# Refining an antibody against a phage tail protein

Target, a phage tail protein: MARAAINVLGATGATYDFVTAGAGVIASSRKSAGVYQITGCLGMVPFPPVDDGWGYTVNQIDSRADVDIQFEEGVLTVVVTKDDKPYDLKHMITLHILVPDAPVVPMPPIEIPESVEEPEPPVEDAES

Starting antibody Fv, numbered sequentially along each chain: VH: EVQLQQSGAELVKPGASVKLSCKASGYIFIIVLTHWVKQRPGRGLEWIGRILPLTGSVKYNLKFKSKATLTVDKPSSTAYMQLSSLTSEDSAVYYCARQFFDEDYYYEYWGQGTTLTVSS VL: QAVVTQESALTTSPGETVTLTCRSSTGAVTEDTTRNWVQEKPRHLFTGLIGGINARTPGVPARFSGSLIGNKAALTITGAQTEDEAIYFCALWIGKGWVFGGGTKLTVL

Co-folded model of the target and the binder:
Amino acid sequence: MARAAINVLGATGATYDFVTAGAGVIASSRKSAGVYQITGCLGMVPFPPVDDGWGYTVNQIDSRADVDIQFEEGVLTVVVTKDDKPYDLKHMITLHILVPDAPVVPMPPIEIPESVEEPEPPVEDAES
Amino acid sequence: EVQLQQSGAELVKPGASVKLSCKASGYIFIIVLTHWVKQRPGRGLEWIGRILPLTGSVKYNLKFKSKATLTVDKPSSTAYMQLSSLTSEDSAVYYCARQFFDEDYYYEYWGQGTTLTVSS
Amino acid sequence: QAVVTQESALTTSPGETVTLTCRSSTGAVTEDTTRNWVQEKPRHLFTGLIGGINARTPGVPARFSGSLIGNKAALTITGAQTEDEAIYFCALWIGKGWVFGGGTKLTVL
């Protein structure tokens, strides 16, 4: 499993600037005020959590909010409250997640020329 | 229709413990806070605490932190409150209430209450 | 220890506008103070009316509204009806938790 960080915008639940070396389709959404869901990931980092803590970051403007996170049945759920009221983050949350490994691309064999030369076949263009 | 069904009345002796239950039906989000409230005659309402079923995260009124323990069973949509070291001061009606927001609308549903009597 | 204070009793008449208030001993109630208004009718029948800040529960009559008046939370009943006779509790989130007021007994004569 590969490690990644996903940014989830507080106002919309949309993914922002997500790039991973892993694979899979990772999606995020806002279900209601202060409630975000992420699908396609394999769980949270660190695993196991340190002192019941998961790897996330919120902007200091949101530092007084309470963040509750659970991964169950393939869904990562984030619940944010402030003063016991559902609260859309004013900025975003960055979540440290596990994603599927990218497929290993086999290295092409290195051909070592033999002492007998053969005519080269025509080179075909590769498609993009 | 949302309904909160609380467990039946309890008569217990001082020093014992009791576990009250609150089962929701009709419409339940795992993200819905469950609150517990104490009512004694002529003394109004006291907030005991609340639990978020998603994580089991609890906030307690400091007055009740050593008295009450809040838990949930997510599969059955049931919240529990255990009261320990019971005294006559714990005799009251106890309510569960669930509150949530859906878009711009506020929803709050109350159980019917559980009467606890602590008597020697 | 925070105390939330409400009028102990108010009397109004059908069709009149009445306002219940709710104040905190620890400071002003502000635009951002999370608050709830709850109605208690006989036999321990509790109905949430207003929550979050001033959001009304669907099915609660539009005559009920929440507002901020000076440093206090307010519940206004515009055109009171006889079925509005009840006890009204305010709860405020004050730093560490919810604090209920003592409740206002509203009589409609």

All structures and outcomes here are computed predictions, untested by experiment.

## Round 1

Q: Following heavy-chain I31L+F101Y and light-chain W98F, how does binding compare with the starting design?

A: It is predicted to be worse, so the starting design remains the current lead. Light-chain Phe98 lacks tryptophan's ring NH and loses the hydrogen bond to target Asp84. Heavy-chain Tyr101 keeps target Pro86 but loses Lys85, while heavy-chain Leu31 preserves the old contacts. New contacts elsewhere with target Asp83 and Asp84 apparently fail to compensate.

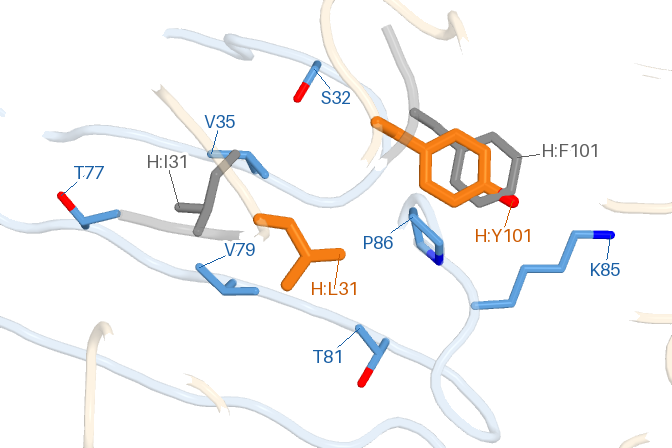
Heavy-chain I31L+F101Y (old side chains gray, new orange) near target Val35, Val79, Lys85 and Pro86 (blue). The close-ups each come from a single predicted structure, whose polar contacts are dashed; the description keeps to bonds found in a majority of the models.

## Round 2

Q: Would heavy-chain L54F+F101G and light-chain I53L improve the binder?

A: Probably not; it looks far worse, with no reliable complex predicted. In the current lead, heavy-chain Leu54 rests against target Gln70, Thr77 and Val79, where phenylalanine may be too bulky. Glycine removes the ring covering target Lys85 and Pro86, and the light-chain substitution reshapes another Lys85 partner.

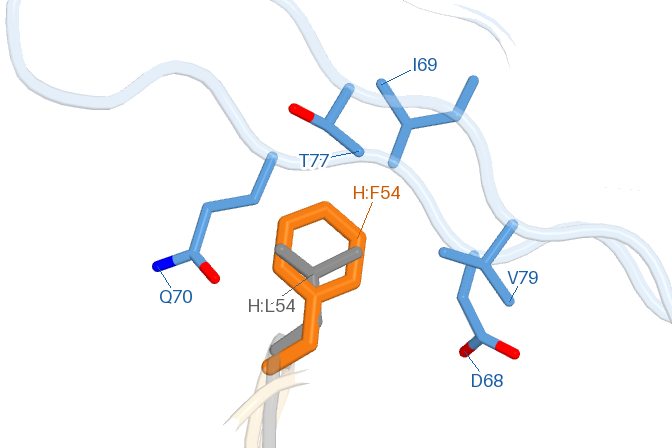
Heavy-chain L54F near target Gln70, Thr77 and Val79.

## Round 3

Q: Evaluate heavy-chain L52E+S57I+F101L: better, worse or equivalent?

A: Far worse in the prediction, which leaves the antibody's placement uncertain. Heavy-chain Leu52 normally contacts target Asp68 and Val79, so glutamate would put a negative charge beside an acid and a hydrophobic group. S57I also removes a hydroxyl that bonds to target Asp68.

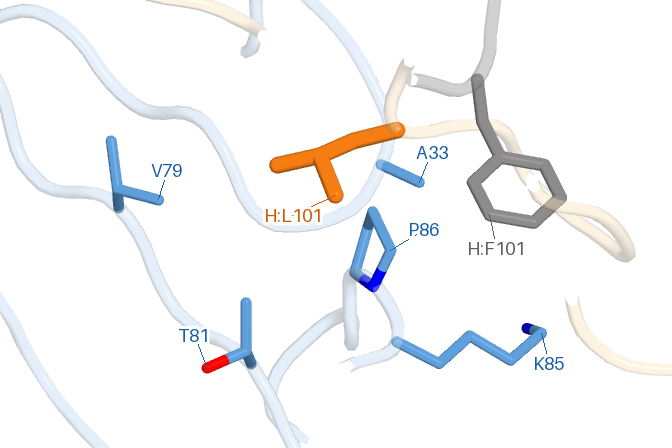
Heavy-chain F101L, overlaid on the earlier pose, near target Lys85 and Pro86.

## Round 4

Q: Would heavy-chain I31Y+L52W+L54N bind better or worse than the current lead?

A: Far worse, by prediction, and no convincing arrangement emerges. All three original side chains are aliphatic and meet target Val79. Two large rings and a polar amide plausibly fit this hydrophobic patch poorly.

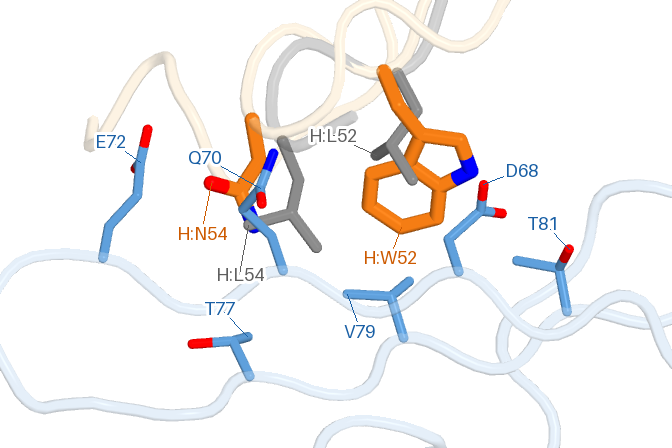
Heavy-chain L52W+L54N, overlaid on the earlier pose, near target Asp68, Gln70 and Val79.

## Round 5

Q: What effect do heavy-chain I31M+L52H and light-chain W93T have?

A: Predicted binding suffers greatly, leaving no dependable structure. The heavy-chain substitutions again alter the packing around target Val79, while threonine probably cannot replace light-chain Trp93's broad contact with target Asp83 and Asp84.

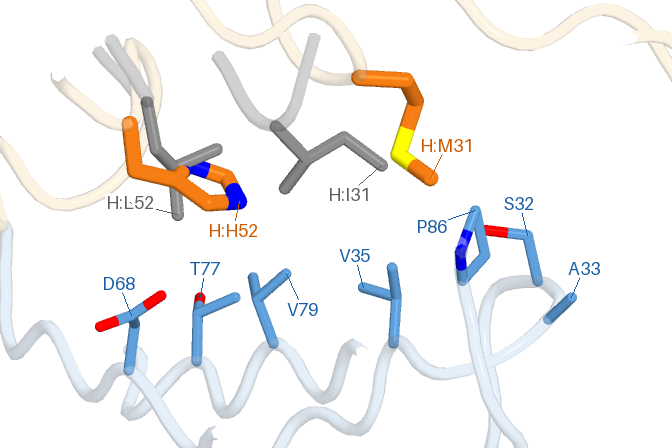
Heavy-chain I31M+L52H near target Val35, Asp68 and Val79.

## Round 6

Q: Following heavy-chain L33H+L52Y+L54S, how does binding compare with the current lead?

A: It is predicted to be far worse, with no settled binding mode. Heavy-chain Leu33 only grazes target Asp84, whereas the other two leucines press against target Val79. Losing their fit is a plausible cause, although no substitution is isolated.

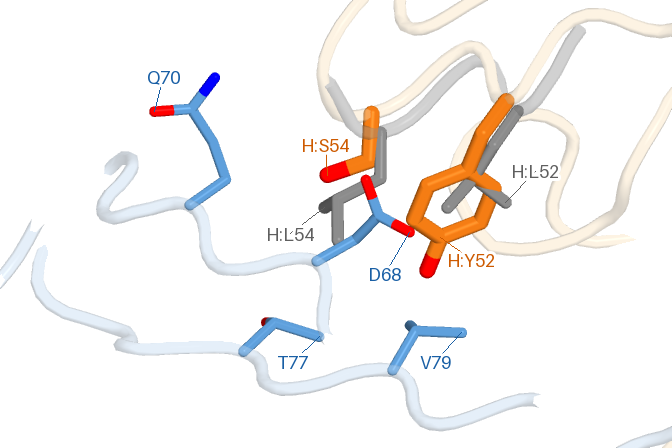
Heavy-chain L52Y+L54S, overlaid on the earlier pose, near target Asp68, Thr77 and Val79.

## Round 7

Q: Would heavy-chain R50I+L54T+S57T improve the binder?

A: Probably not; it looks far worse, and the modelled complex is unreliable. Isoleucine cannot reproduce heavy-chain Arg50's salt bridge to target Asp84. The threonines add branching near the backbone, possibly disturbing contacts with target Asp68 and Val79.

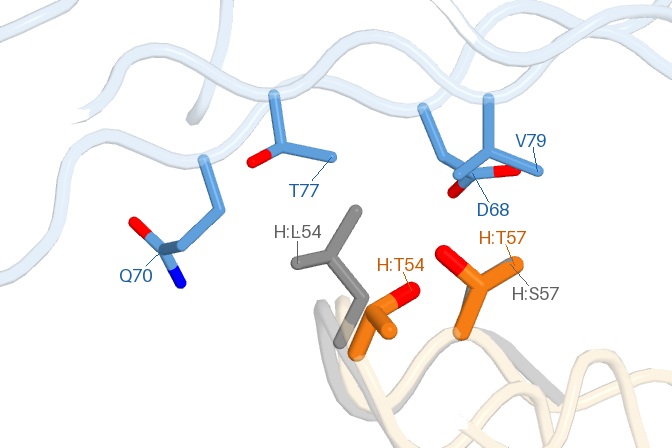
Heavy-chain L54T+S57T, overlaid on the earlier pose, near target Asp68, Gln70 and Val79.

## Round 8

Q: Evaluate heavy-chain E103D: better, worse or equivalent?

A: A better predicted binder, which becomes the current lead. Glutamate makes no consistent target contact, and aspartate, equally charged but one carbon shorter, only brushes target Ser32. The gain belongs to this substitution, but the contacts do not explain it.

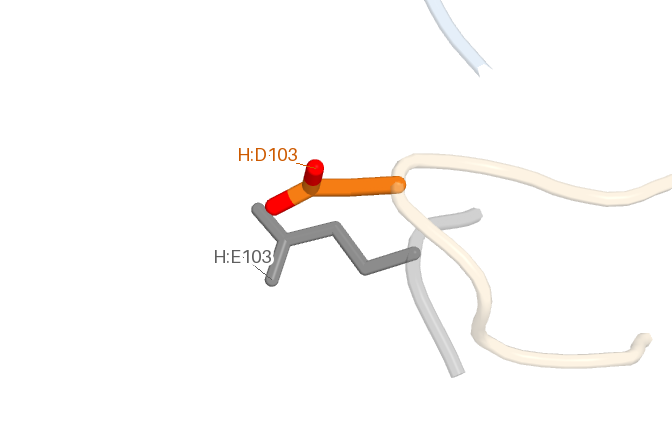
Heavy-chain E103D, with no target residue close enough to draw.

## Round 9

Q: Would a variant with heavy-chain F29D+T55V and light-chain G52E bind better or worse?

A: Better, by prediction, and all three carry forward. Heavy-chain Val55 gives up threonine's hydrogen bond to target Asp68 but extends its packing to Gln70, Thr77 and Val79, suggesting that a methyl suits this spot better than a hydroxyl. Unlike the phenylalanine it replaces, heavy-chain Asp29 touches target Lys31 and forms a backbone hydrogen bond to Ser32. Light-chain Glu52 stays peripheral.

Elsewhere, heavy-chain Asp103 gains a salt bridge to target Arg30, and heavy-chain Leu54 trades target Gln70 for Val35. The credit cannot be divided.

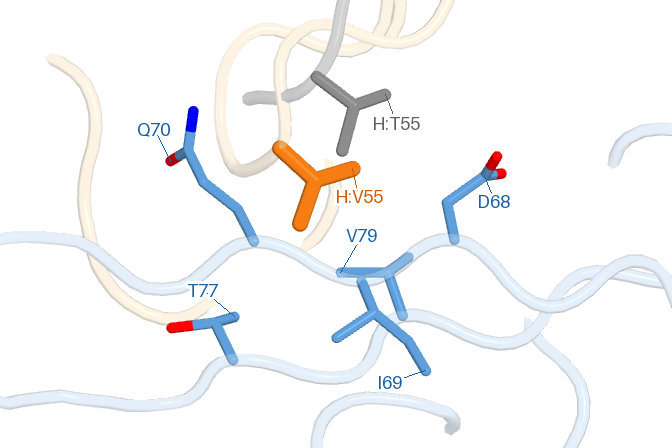
Heavy-chain T55V near target Asp68, Gln70, Thr77 and Val79.

## Round 10

Q: What effect do heavy-chain D29V+V55P and light-chain T34I have?

A: The predicted effect is strongly unfavourable, with no trustworthy placement. Proline may distort the loop facing target Val79, and D29V may disturb contact with target Lys31. Isoleucine lacks the hydroxyl of light-chain Thr34, which hydrogen-bonds to target Lys85 and the Asp83 backbone.

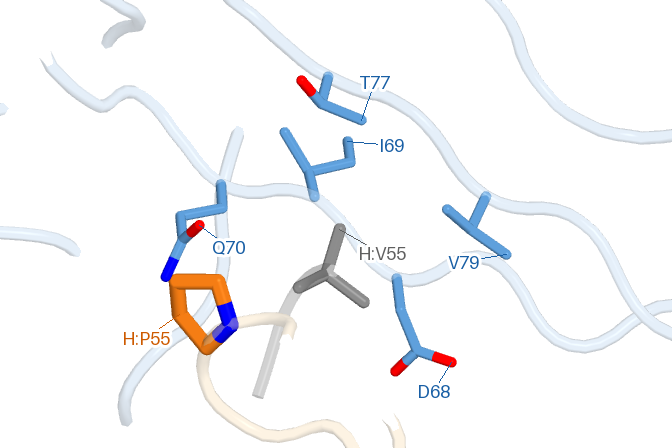
Heavy-chain V55P, overlaid on the earlier pose, near target Asp68, Gln70 and Val79.

## Round 11

Q: Following heavy-chain I31F+S57K+D103F, how does binding compare with the current lead?

A: It is predicted to be worse. D103F loses the salt bridge to target Arg30 and contacts with Ser32 and Ala33. Despite its complementary charge, heavy-chain Lys57 merely lies against target Asp68, without serine's hydrogen bond. These losses likely outweigh heavy-chain Phe31's added contact with target Thr81.

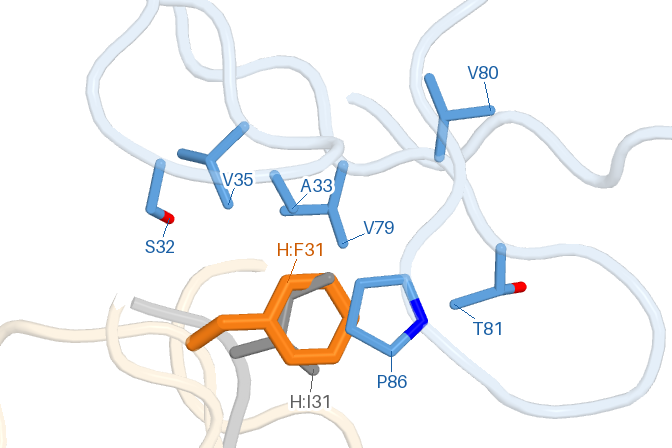
Heavy-chain I31F near target Val35, Val79, Thr81 and Pro86.

## Round 12

Q: Would heavy-chain D29T+V55I+D103E improve the binder?

A: Probably not; predicted binding is worse. Heavy-chain Ile55 keeps valine's contacts, but heavy-chain Thr29 disengages. Heavy-chain Glu103 still pairs with target Arg30 yet loses Ser32 and the Ala33 backbone, suggesting that length matters alongside charge. Heavy-chain Ile31 and Leu54 also slip off target Val79.

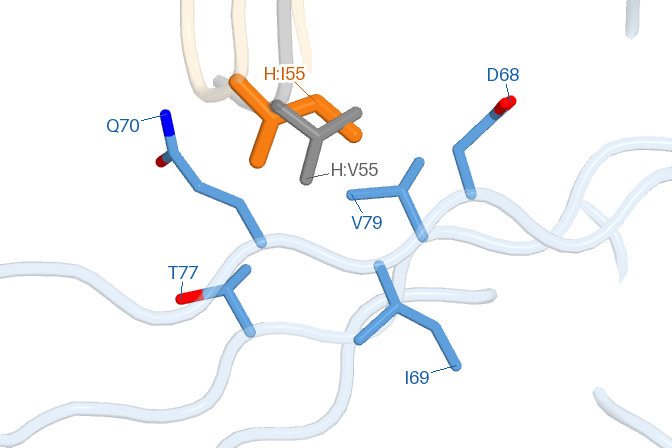
Heavy-chain V55I near target Asp68, Gln70, Thr77 and Val79.

## Round 13

Q: Evaluate heavy-chain L52I+G56R and light-chain D32S: better, worse or equivalent?

A: A better predicted binder, and now the current lead. Heavy-chain Arg56 forms a salt bridge with target Glu72 where glycine offers no contact. This is the likeliest contributor, though untested alone: heavy-chain Ile52 simply retains target Val79, and light-chain Ser32 still only skims target Asp83 and Lys85. Some contacts with target Ser32 and Val35 disappear.

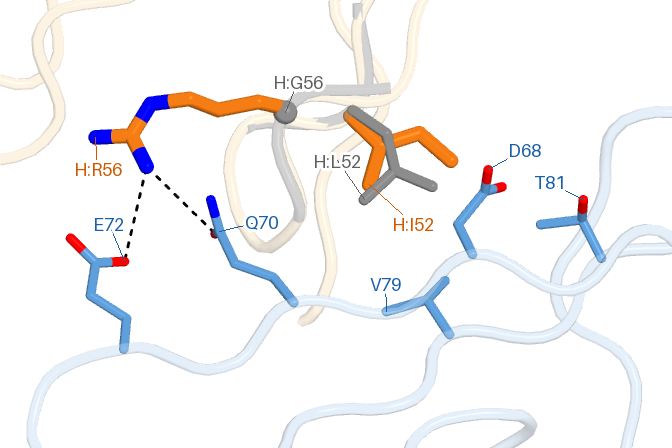
Heavy-chain L52I+G56R near target Asp68, Glu72 and Val79.

## Round 14

Q: Would a variant with heavy-chain S57Y+D103T and light-chain I53V bind better or worse?

A: Far worse, by prediction. S57Y loses the hydrogen bond to target Asp68, D103T releases target Arg30 and Ala33, and the shorter light-chain Val53 scarcely reaches target Lys85. Heavy-chain Ile31 also loses its hydrophobic contacts, suggesting wider disruption.

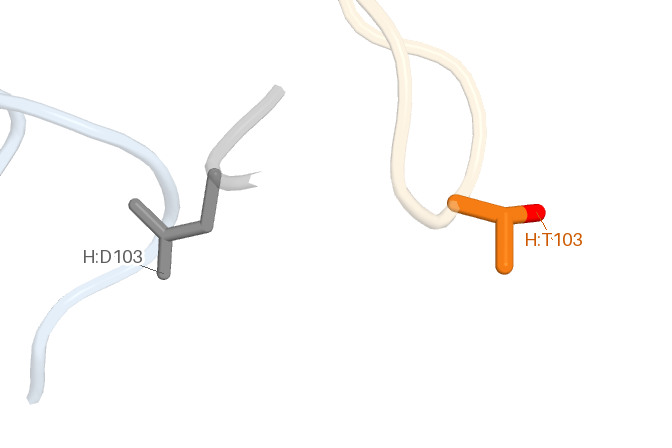
Heavy-chain D103T, with the old binder overlaid on the new pose and no target residue close enough to draw.

## What this target wants

The best design comes from round 13 and is predicted to bind far better than the start. It carries heavy-chain F29D+L52I+T55V+G56R+E103D and light-chain D32S+G52E.

Final sequence: VH: EVQLQQSGAELVKPGASVKLSCKASGYIDIIVLTHWVKQRPGRGLEWIGRIIPLVRSVKYNLKFKSKATLTVDKPSSTAYMQLSSLTSEDSAVYYCARQFFDDDYYYEYWGQGTTLTVSS VL: QAVVTQESALTTSPGETVTLTCRSSTGAVTESTTRNWVQEKPRHLFTGLIGEINARTPGVPARFSGSLIGNKAALTITGAQTEDEAIYFCALWIGKGWVFGGGTKLTVL

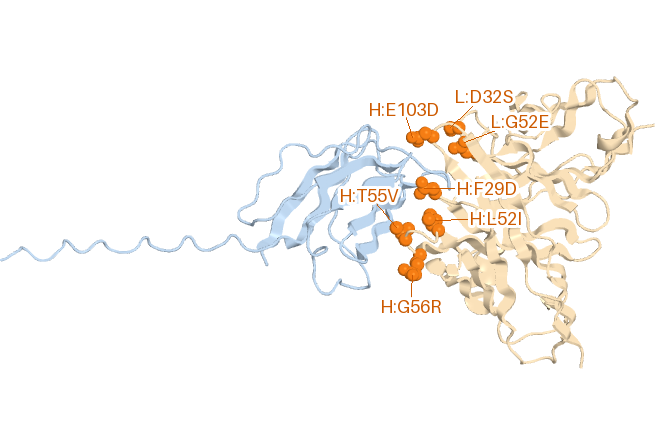
The final complex, with the target pale blue, the binder pale orange and substituted side chains as orange spheres.

The predictions favour aliphatic side chains around target Val79, supplied by heavy-chain Ile31, Ile52, Leu54 and Val55. Heavy-chain Phe101 and light-chain Ile53 add packing against target Pro86 and Lys85.

They also favour complementary charges: heavy-chain Arg50 with target Asp84, heavy-chain Lys59 with target Asp66, heavy-chain Arg56 and Lys74 with target Glu72, and the short heavy-chain Asp103 with target Arg30. Heavy-chain Ser57 offers a small hydrogen-bond donor to target Asp68, while light-chain Thr34, Trp93 and Trp98 hold the target's Asp83–Lys85 loop.

The predictions disfavour aromatic or polar replacements in the aliphatic cluster, and removal of these salt bridges or hydrogen bonds. Only heavy-chain E103D is tested alone, so the other preferences are inferred from combined substitutions and modelled contacts.